A protein surface that mixes greasy side chains with acidic ones poses a double problem: a binder must cover the first without stranding the charges of the second away from water. The target here, a PqqD family protein from Rhodospirillum rubrum, presents such a surface to an antibody Fv. Every complex described is a computed model, and every outcome a prediction rather than a measurement.

Target: MERRPDHSKDFAFMITLASRIAIRPGLMAREIDDEMVMMDIESGQYFTLDGVGTEVWRLLGQPIQVSTLGDRLMELYEGDRTAIDADLLRFLESLLEKRLIEIRP

Starting Fv: VH: DVQLQESGPSLVKPSQTLSLTCSVTGDIDFLQKWSWIRKFPGNRLEYMGYVELFNVPNYNPSLKSRISITRDTSKNQYYLDLNSVTTEDTATYYCANWRLQYWGQGTLVTVSA VL: DIVLTQSPATLSVTPGNSVSLSCRASQSVGNKLHWYQQKSHESPRLLIKYASTLESGIPSRFSGSGSGTDFTLSINSVETEDFGMYFCQQRLGSIFTFGGGTKLEIK

Co-folded model of the target and the binder:
Amino acid sequence: MERRPDHSKDFAFMITLASRIAIRPGLMAREIDDEMVMMDIESGQYFTLDGVGTEVWRLLGQPIQVSTLGDRLMELYEGDRTAIDADLLRFLESLLEKRLIEIRP
Amino acid sequence: DVQLQESGPSLVKPSQTLSLTCSVTGDIDFLQKWSWIRKFPGNRLEYMGYVELFNVPNYNPSLKSRISITRDTSKNQYYLDLNSVTTEDTATYYCANWRLQYWGQGTLVTVSA
Amino acid sequence: DIVLTQSPATLSVTPGNSVSLSCRASQSVGNKLHWYQQKSHESPRLLIKYASTLESGIPSRFSGSGSGTDFTLSINSVETEDFGMYFCQQRLGSIFTFGGGTKLEIK
Repeated sequence: MERRPDHSKDFAFMITLASRIAIRPGLMAREIDDEMVMMDIESGQYFTLDGVGTEVWRLLGQPIQVSTLGDRLMELYEGDRTAIDADLLRFLESLLEKRLIEIRP
Repeated sequence: DVQLQESGPSLVKPSQTLSLTCSVTGDIDFLQKWSWIRKFPGNRLEYMGYVELFNVPNYNPSLKSRISITRDTSKNQYYLDLNSVTTEDTATYYCANWRLQYWGQGTLVTVSA
Repeated sequence: DIVLTQSPATLSVTPGNSVSLSCRASQSVGNKLHWYQQKSHESPRLLIKYASTLESGIPSRFSGSGSGTDFTLSINSVETEDFGMYFCQQRLGSIFTFGGGTKLEIK
């Protein structure tokens, strides 16, 4: 049986501006020297974020709608909303694929 | 699979701005930071800087007054502008992902009167 | 800046022999030292990451060792396709630096 790759870049993202997202509960995370170090407790895999990625992660402290996260980012960064949303959606898709976040109802 | 392609002029006059575009295709959703590197005659490599989310850059201090690296995610394009060039900026310019795993083929830019 | 010093500048070898290339850092970089190959008219190719981890698709005759300030790239039984430039690169800080390179050439 052939499986299609899960590539959302040619189609709509799994995450949309209407999606509600949250950090997956199976992670250990600790901020060290402006980096966020995360470990999946079950697999033992490590992930790191730094720079702006750490800032976005801090804003995920509670479940949040993506459009609301975009509103917060518009207060913090220079750029038009479309550009910020595009970057945000791509970043969140990568976190979802790494199982660092989940979509909530 | 990730493919990168540099484009822009091959000849720039001193004091002008060198402007290059990196076009990226393939499985790039996990690649959030994009770098520019140059190789001078004589095989010396210099890391120029990168751009990350929301057009936030990080530049080599030696270039900070002259360099701008930006992104347009909707086009999958990343840009290098280097102002006030001199003949010492003659080099082959590469774009790459932040970890320098995937590289473009490089483009030679000659700065000459 | 973290300076990476590579030696020798040129290394002549007969195919089939083994070689070692040196990279020294001006301060400790832990294991955040990487090795690249660049053949004529090609882009750099990542060989070794984090001092000793072989990149996928790279022949096992390549290996890396060292930590802190002293690093070695070894090529066991050099093949004709291995001739070219070799660079070390550090990724400790936000701004990376490269060594000056070692040219591997046929003896």

Numbering runs sequentially along each chain. H: and L: mark the binder's heavy and light chains, and target residues have no prefix. Initially, H:F54 lies among V52, V56, L73, Y77, I84, D87 and L88, while H:K33 pairs with D50 and H:R71 with D87. Each mutant is compared with the parent, the best design so far.

By prediction, the H:D27N, H:F54Y mutant should bind less tightly than the parent. H:D27 has no stable contact to lose, whereas tyrosine brings a hydroxyl to a largely hydrophobic pocket. That mismatch is only a possible cause, since the mutant cannot be placed reliably.

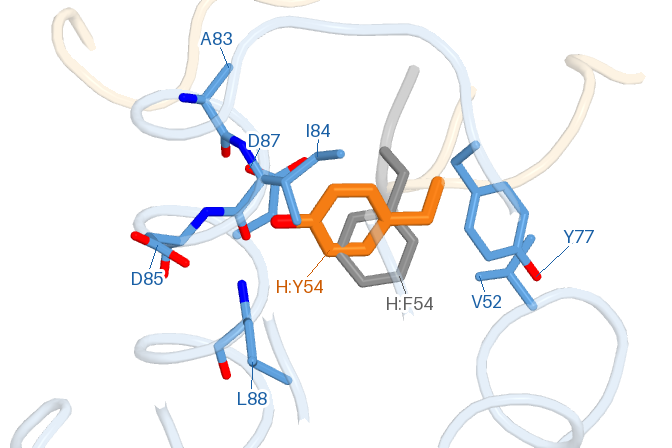
H:F54Y laid onto the parent's pose near V52, Y77 and I84, with the old side chain gray, the new orange and target residues blue. Here and below, any dashes link polar atoms that lie close in one sampled model; some don't hold up in repeat predictions, and the text doesn't count them.

The predicted effect of H:L53R with H:F54L is a reduction in binding. In the parent, H:L53 rests against V52, D87 and F91. Adding charge there while shrinking the pocket residue may spoil the packing, though no dependable pose emerges.

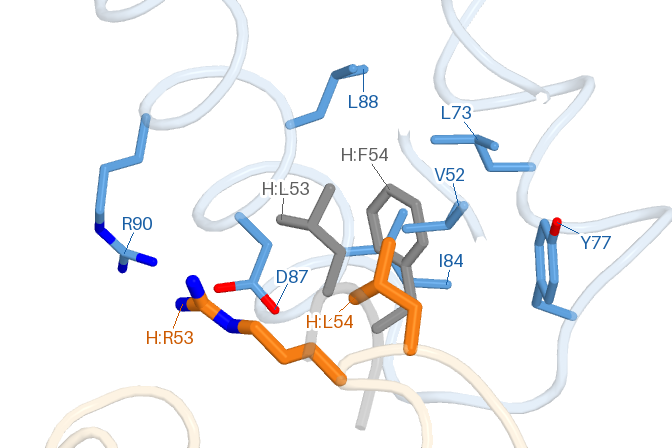
H:L53R and H:F54L near V52, Y77, D87 and R90.

Put simply, H:L31Y, H:Q32H and L:G30S together are expected to make the binder stick more tightly. Histidine keeps glutamine's contact with F91 and adds a hydrogen bond to S94, a plausible source of the gain. The other two positions make no lasting contact before or after. All three swaps are carried forward.

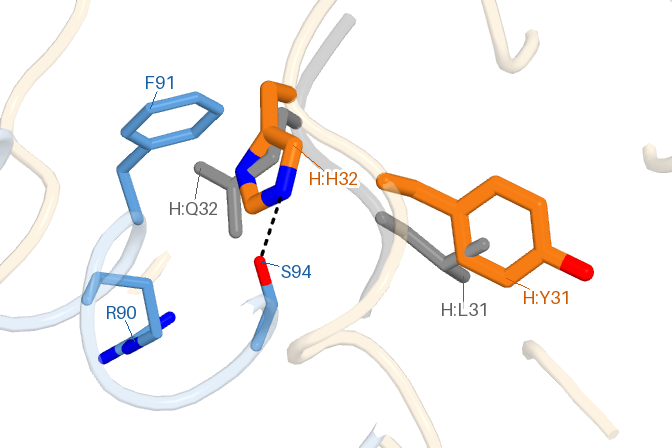
H:Q32H and H:L31Y with R90, F91 and S94.

If H:F30I and H:W98G are made, binding is expected to be far better. H:F30 lies against polar S94, E97 and K98, whereas isoleucine reaches F47, L49 and L95 as well as S94, seemingly better company for a hydrocarbon. H:W98 only grazes D50, and glycine makes no stable contact. The contributions cannot be separated, and both swaps join the parent.

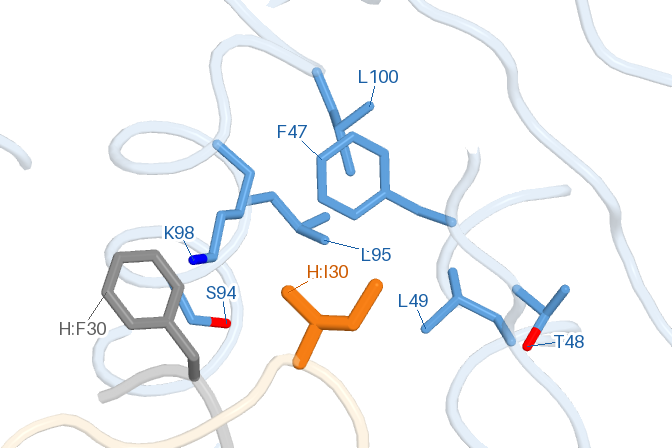
H:F30I near F47, L49 and L95, with the old binder laid onto the new pose.

According to the prediction, the H:L53V, H:F54E mutant binds far worse than the parent. It has no trustworthy pose, but burying a carboxylate in place of a phenyl ring, beside acidic D87, would presumably be costly.

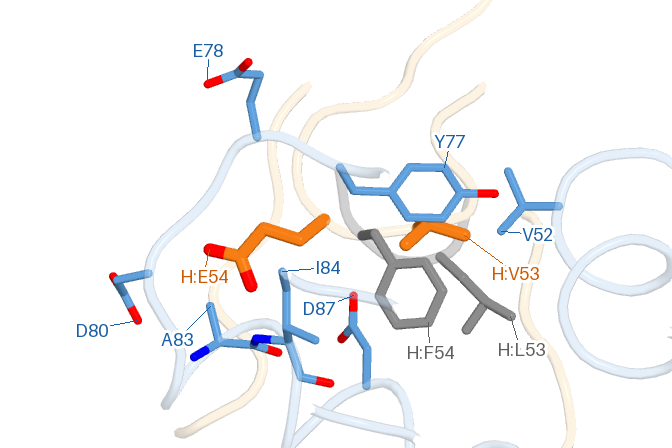
H:L53V and H:F54E laid onto the parent's pose near V52, Y77 and D87.

After H:H32L, the binder is predicted to bind more loosely. Leucine still touches F91 but loses R90 and cannot make histidine's hydrogen bond to S94, suggesting that polarity matters here. The pose shifts, letting the backbone of H:D29 bond to S94 but bringing its charge near acidic E97.

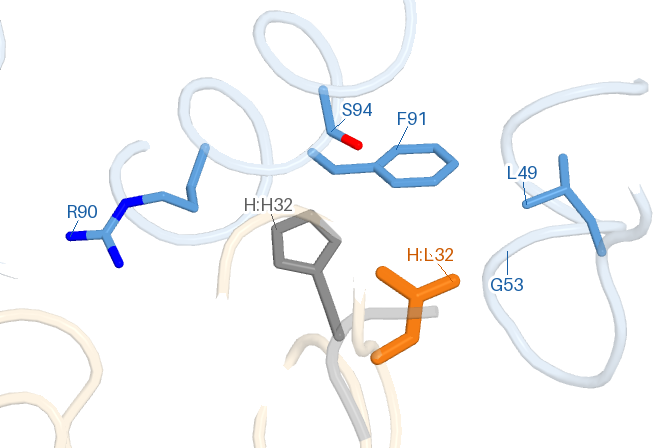
H:H32L with R90, F91 and S94.

As modelled, the H:K33R, H:F54I mutant should bind far less tightly than the parent. Arginine trades the D50 salt bridge for one with D34, and isoleucine loses the ring's contacts with V56, L73 and L88, apparently underfilling the pocket. A new bridge from L:K32 to D33 does not compensate.

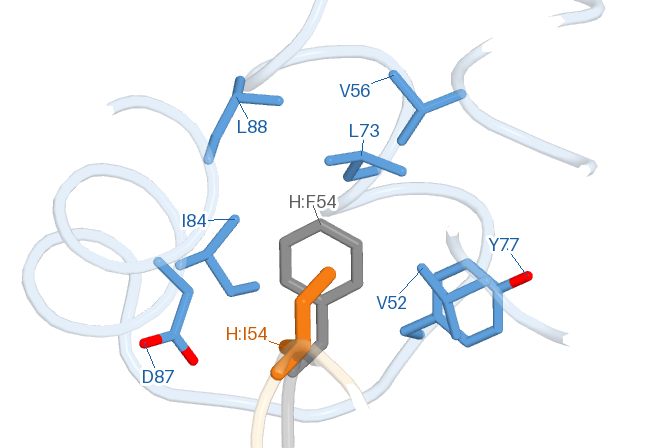
H:F54I with V56, L73, Y77 and L88.

The computed effect of H:K33R alone is a large reduction in binding. Lysine's salt bridge to D50 disappears, and the bulkier arginine merely brushes D50 and G51. The pose shifts, and new links from H:D27 to K98 and H:D29 to S94 fall short. Equal charge evidently does not ensure equal fit.

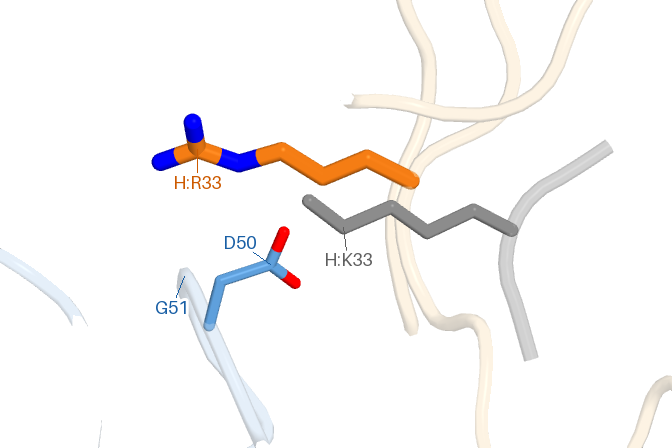
H:K33R beside D50 and G51.

Put simply, H:F54I, H:R99K and L:I95P are predicted to make the binder stick much less tightly. Isoleucine again misses V56, L73 and L88. In a shifted pose, H:K99 pairs with E35 instead of bonding to T48, and L:P95, like its predecessor, has no steady partner. Added salt bridges seem a poor substitute for a filled pocket.

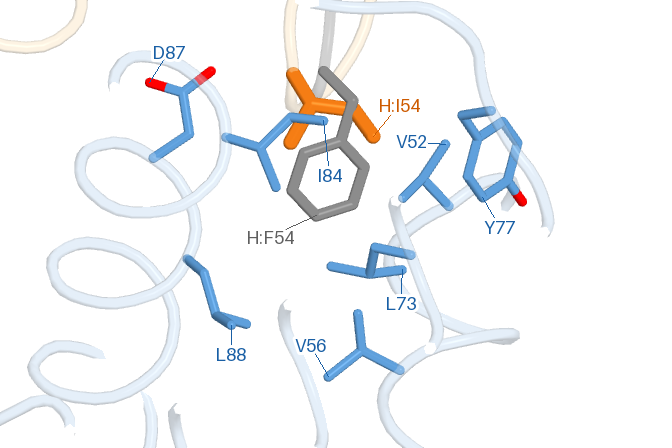
H:F54I with V52, V56, L73 and L88.

If L:G93S is made, binding is expected to be comparable. Neither residue engages the target steadily, and the parent is retained.

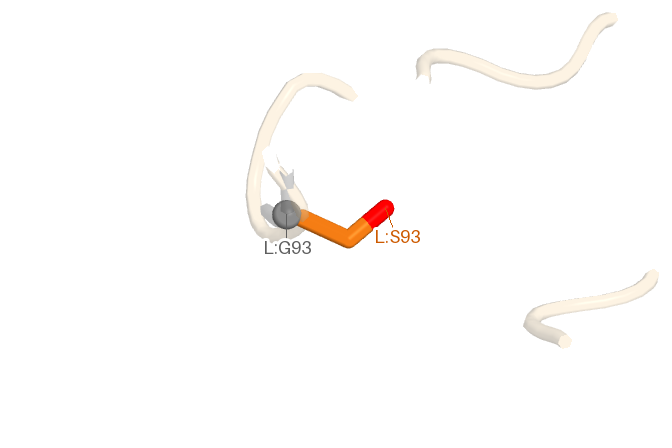
L:G93S, with no target residue close enough to draw.

According to the prediction, the H:K33R, H:F54I, H:R99K mutant binds far worse than the parent. H:K99 preserves the hydrogen bond to T48, so suspicion falls on the lost D50 bridge and reduced pocket packing, despite a new bridge from L:R91 to E35.

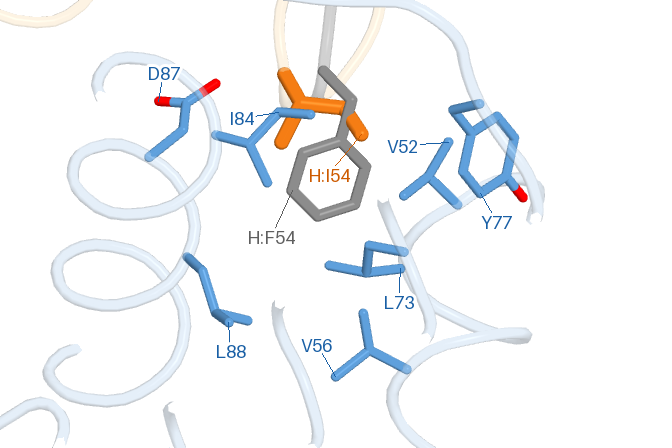
H:F54I with L73, Y77, I84 and L88.

After H:R99L, the binder is predicted to bind more tightly. Arginine's hydrogen bond to T48 goes, and leucine finds no steady partner, so local contacts do not explain the gain. Elsewhere, L:Y50 gains a hydrogen bond to E35, which may help, although H:E52 nears like-charged D50. The swap is kept.

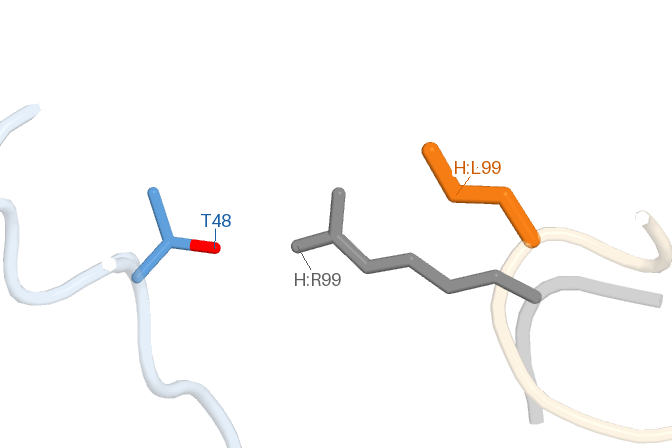
H:R99L beside T48.

By prediction, the H:E52Y, L:Y50N mutant should bind much less tightly than the parent. H:Y52 still touches V52 but lacks glutamate's hydrogen bond to its backbone. The shorter L:N50 loses E35, as does L:K32. Polar anchors thus vanish from both chains, and either loss could be responsible.

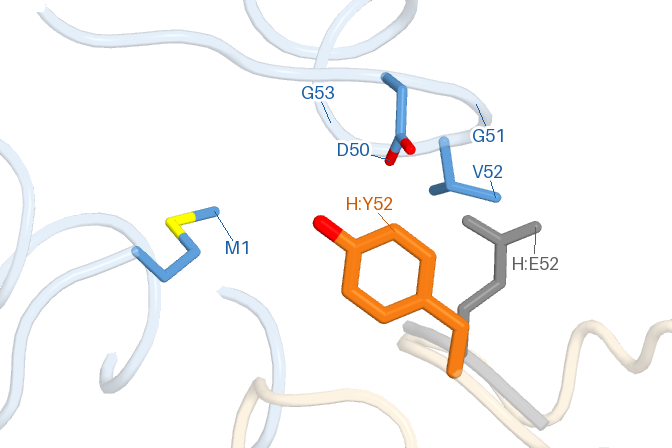
H:E52Y with D50, G51 and V52.

The predicted effect of H:L53Y with H:V56Y is a large reduction in binding. H:Y53 keeps F91 but exchanges V52 for D87 and R90, while H:Y56 meets V52 and Y77 just as valine does. The rings may be too bulky for the pocket's rim.

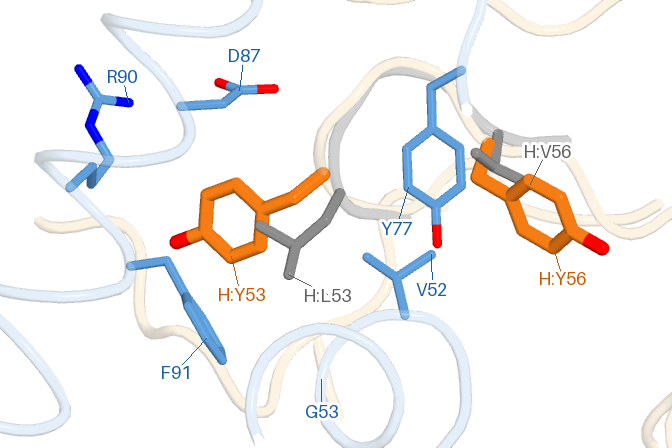
H:L53Y and H:V56Y with V52, Y77, R90 and F91.

Put simply, H:D29I and H:P57T are expected to make the binder stick more tightly. Neither new residue holds the target, and the bridge from H:D29 to K98 is lost. The benefit may be indirect: the pose shifts, and H:Y31 now hydrogen bonds to S94 and lies against L95. Both swaps are kept, even though H:K33 loses its bridge to D50 and L:K32 its bridge to E35.

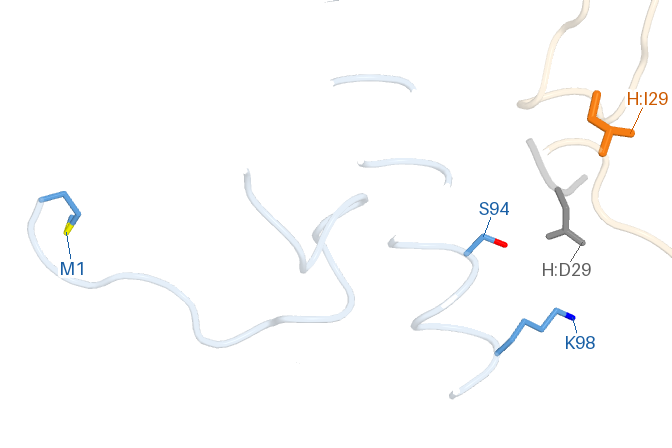
H:D29I with S94 and K98.

If H:E52D, H:V56M and L:Y50W are made, binding is expected to be far poorer. In the parent, H:E52 bonds to the V52 backbone, H:V56 touches V52 and Y77, and L:Y50 bonds to D34. A shorter acid and two larger side chains could disturb these contacts, but without a reliable pose the cause stays open.

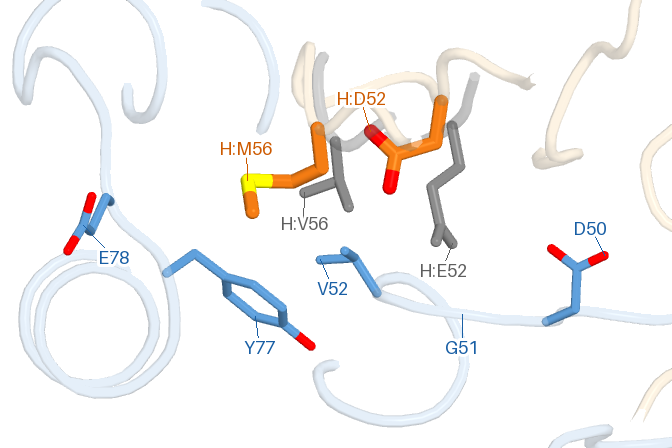
H:E52D and H:V56M with D50, V52 and Y77.

According to the prediction, the H:Y31N, H:L99K mutant binds about as well as the parent. Asparagine keeps L49 and a hydrogen bond to S94 but gives up F91 and L95. Lysine loses leucine's contact with D34 and forms a salt bridge with E35, while H:D27 pairs with K98. Gains and losses may cancel, and the parent stands.

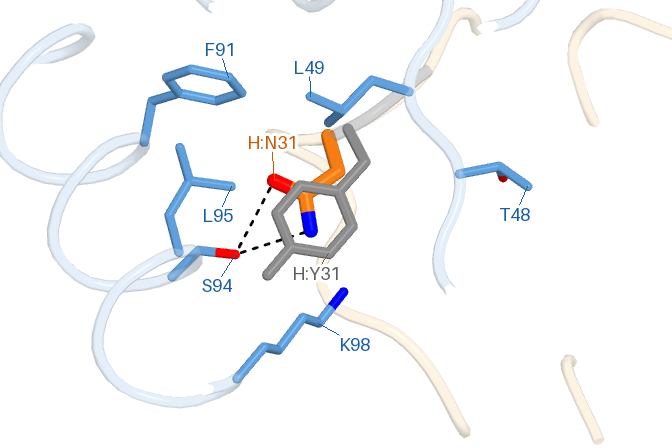
H:Y31N with L49, F91, S94 and L95.

The best design carries H:D29I, H:F30I, H:L31Y, H:Q32H, H:P57T, H:W98G, H:R99L and L:G30S. It is predicted to bind far better than the starting Fv, with a confidently modelled interface.

Final Fv: VH: DVQLQESGPSLVKPSQTLSLTCSVTGDIIIYHKWSWIRKFPGNRLEYMGYVELFNVTNYNPSLKSRISITRDTSKNQYYLDLNSVTTEDTATYYCANGLLQYWGQGTLVTVSA VL: DIVLTQSPATLSVTPGNSVSLSCRASQSVSNKLHWYQQKSHESPRLLIKYASTLESGIPSRFSGSGSGTDFTLSINSVETEDFGMYFCQQRLGSIFTFGGGTKLEIK

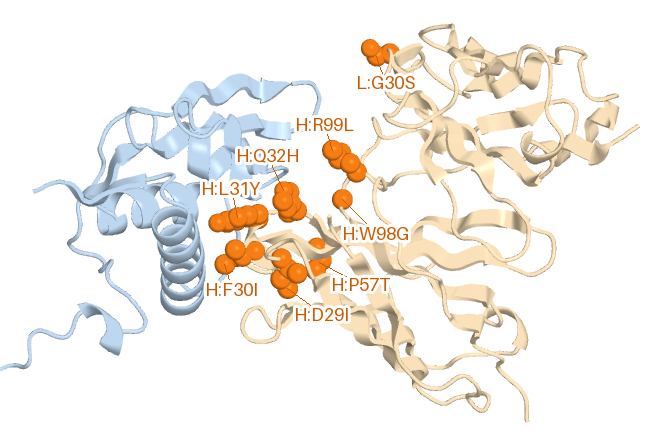
The final complex, with the target pale blue, the binder pale orange and side chains that differ from the start as orange spheres.

For this target, the predictions favor a phenyl ring at H:F54 in the hydrophobic pocket, flanked by modest aliphatic side chains at H:L53 and H:V56. They also favor a neighboring loop that combines packing with hydrogen bonding: in the final pose, H:I30 meets R90 and F91, H:Y31 spans L49, F91, S94 and L95, and H:H32 bonds to T48. Around this core, glutamate at H:E52 reaches the V52 backbone, H:K33 holds D50 through its own backbone, and H:R71, L:K32 and L:Y50 offer charges or a hydroxyl to acidic D87 and D34. Leucine is preferred to arginine at H:99.

The predictions disfavor arginine at H:33 and leucine at H:32, each tested alone. They also argue against replacing H:F54, enlarging its flanking residues, or altering H:E52 and L:Y50, although that evidence comes only from combined swaps.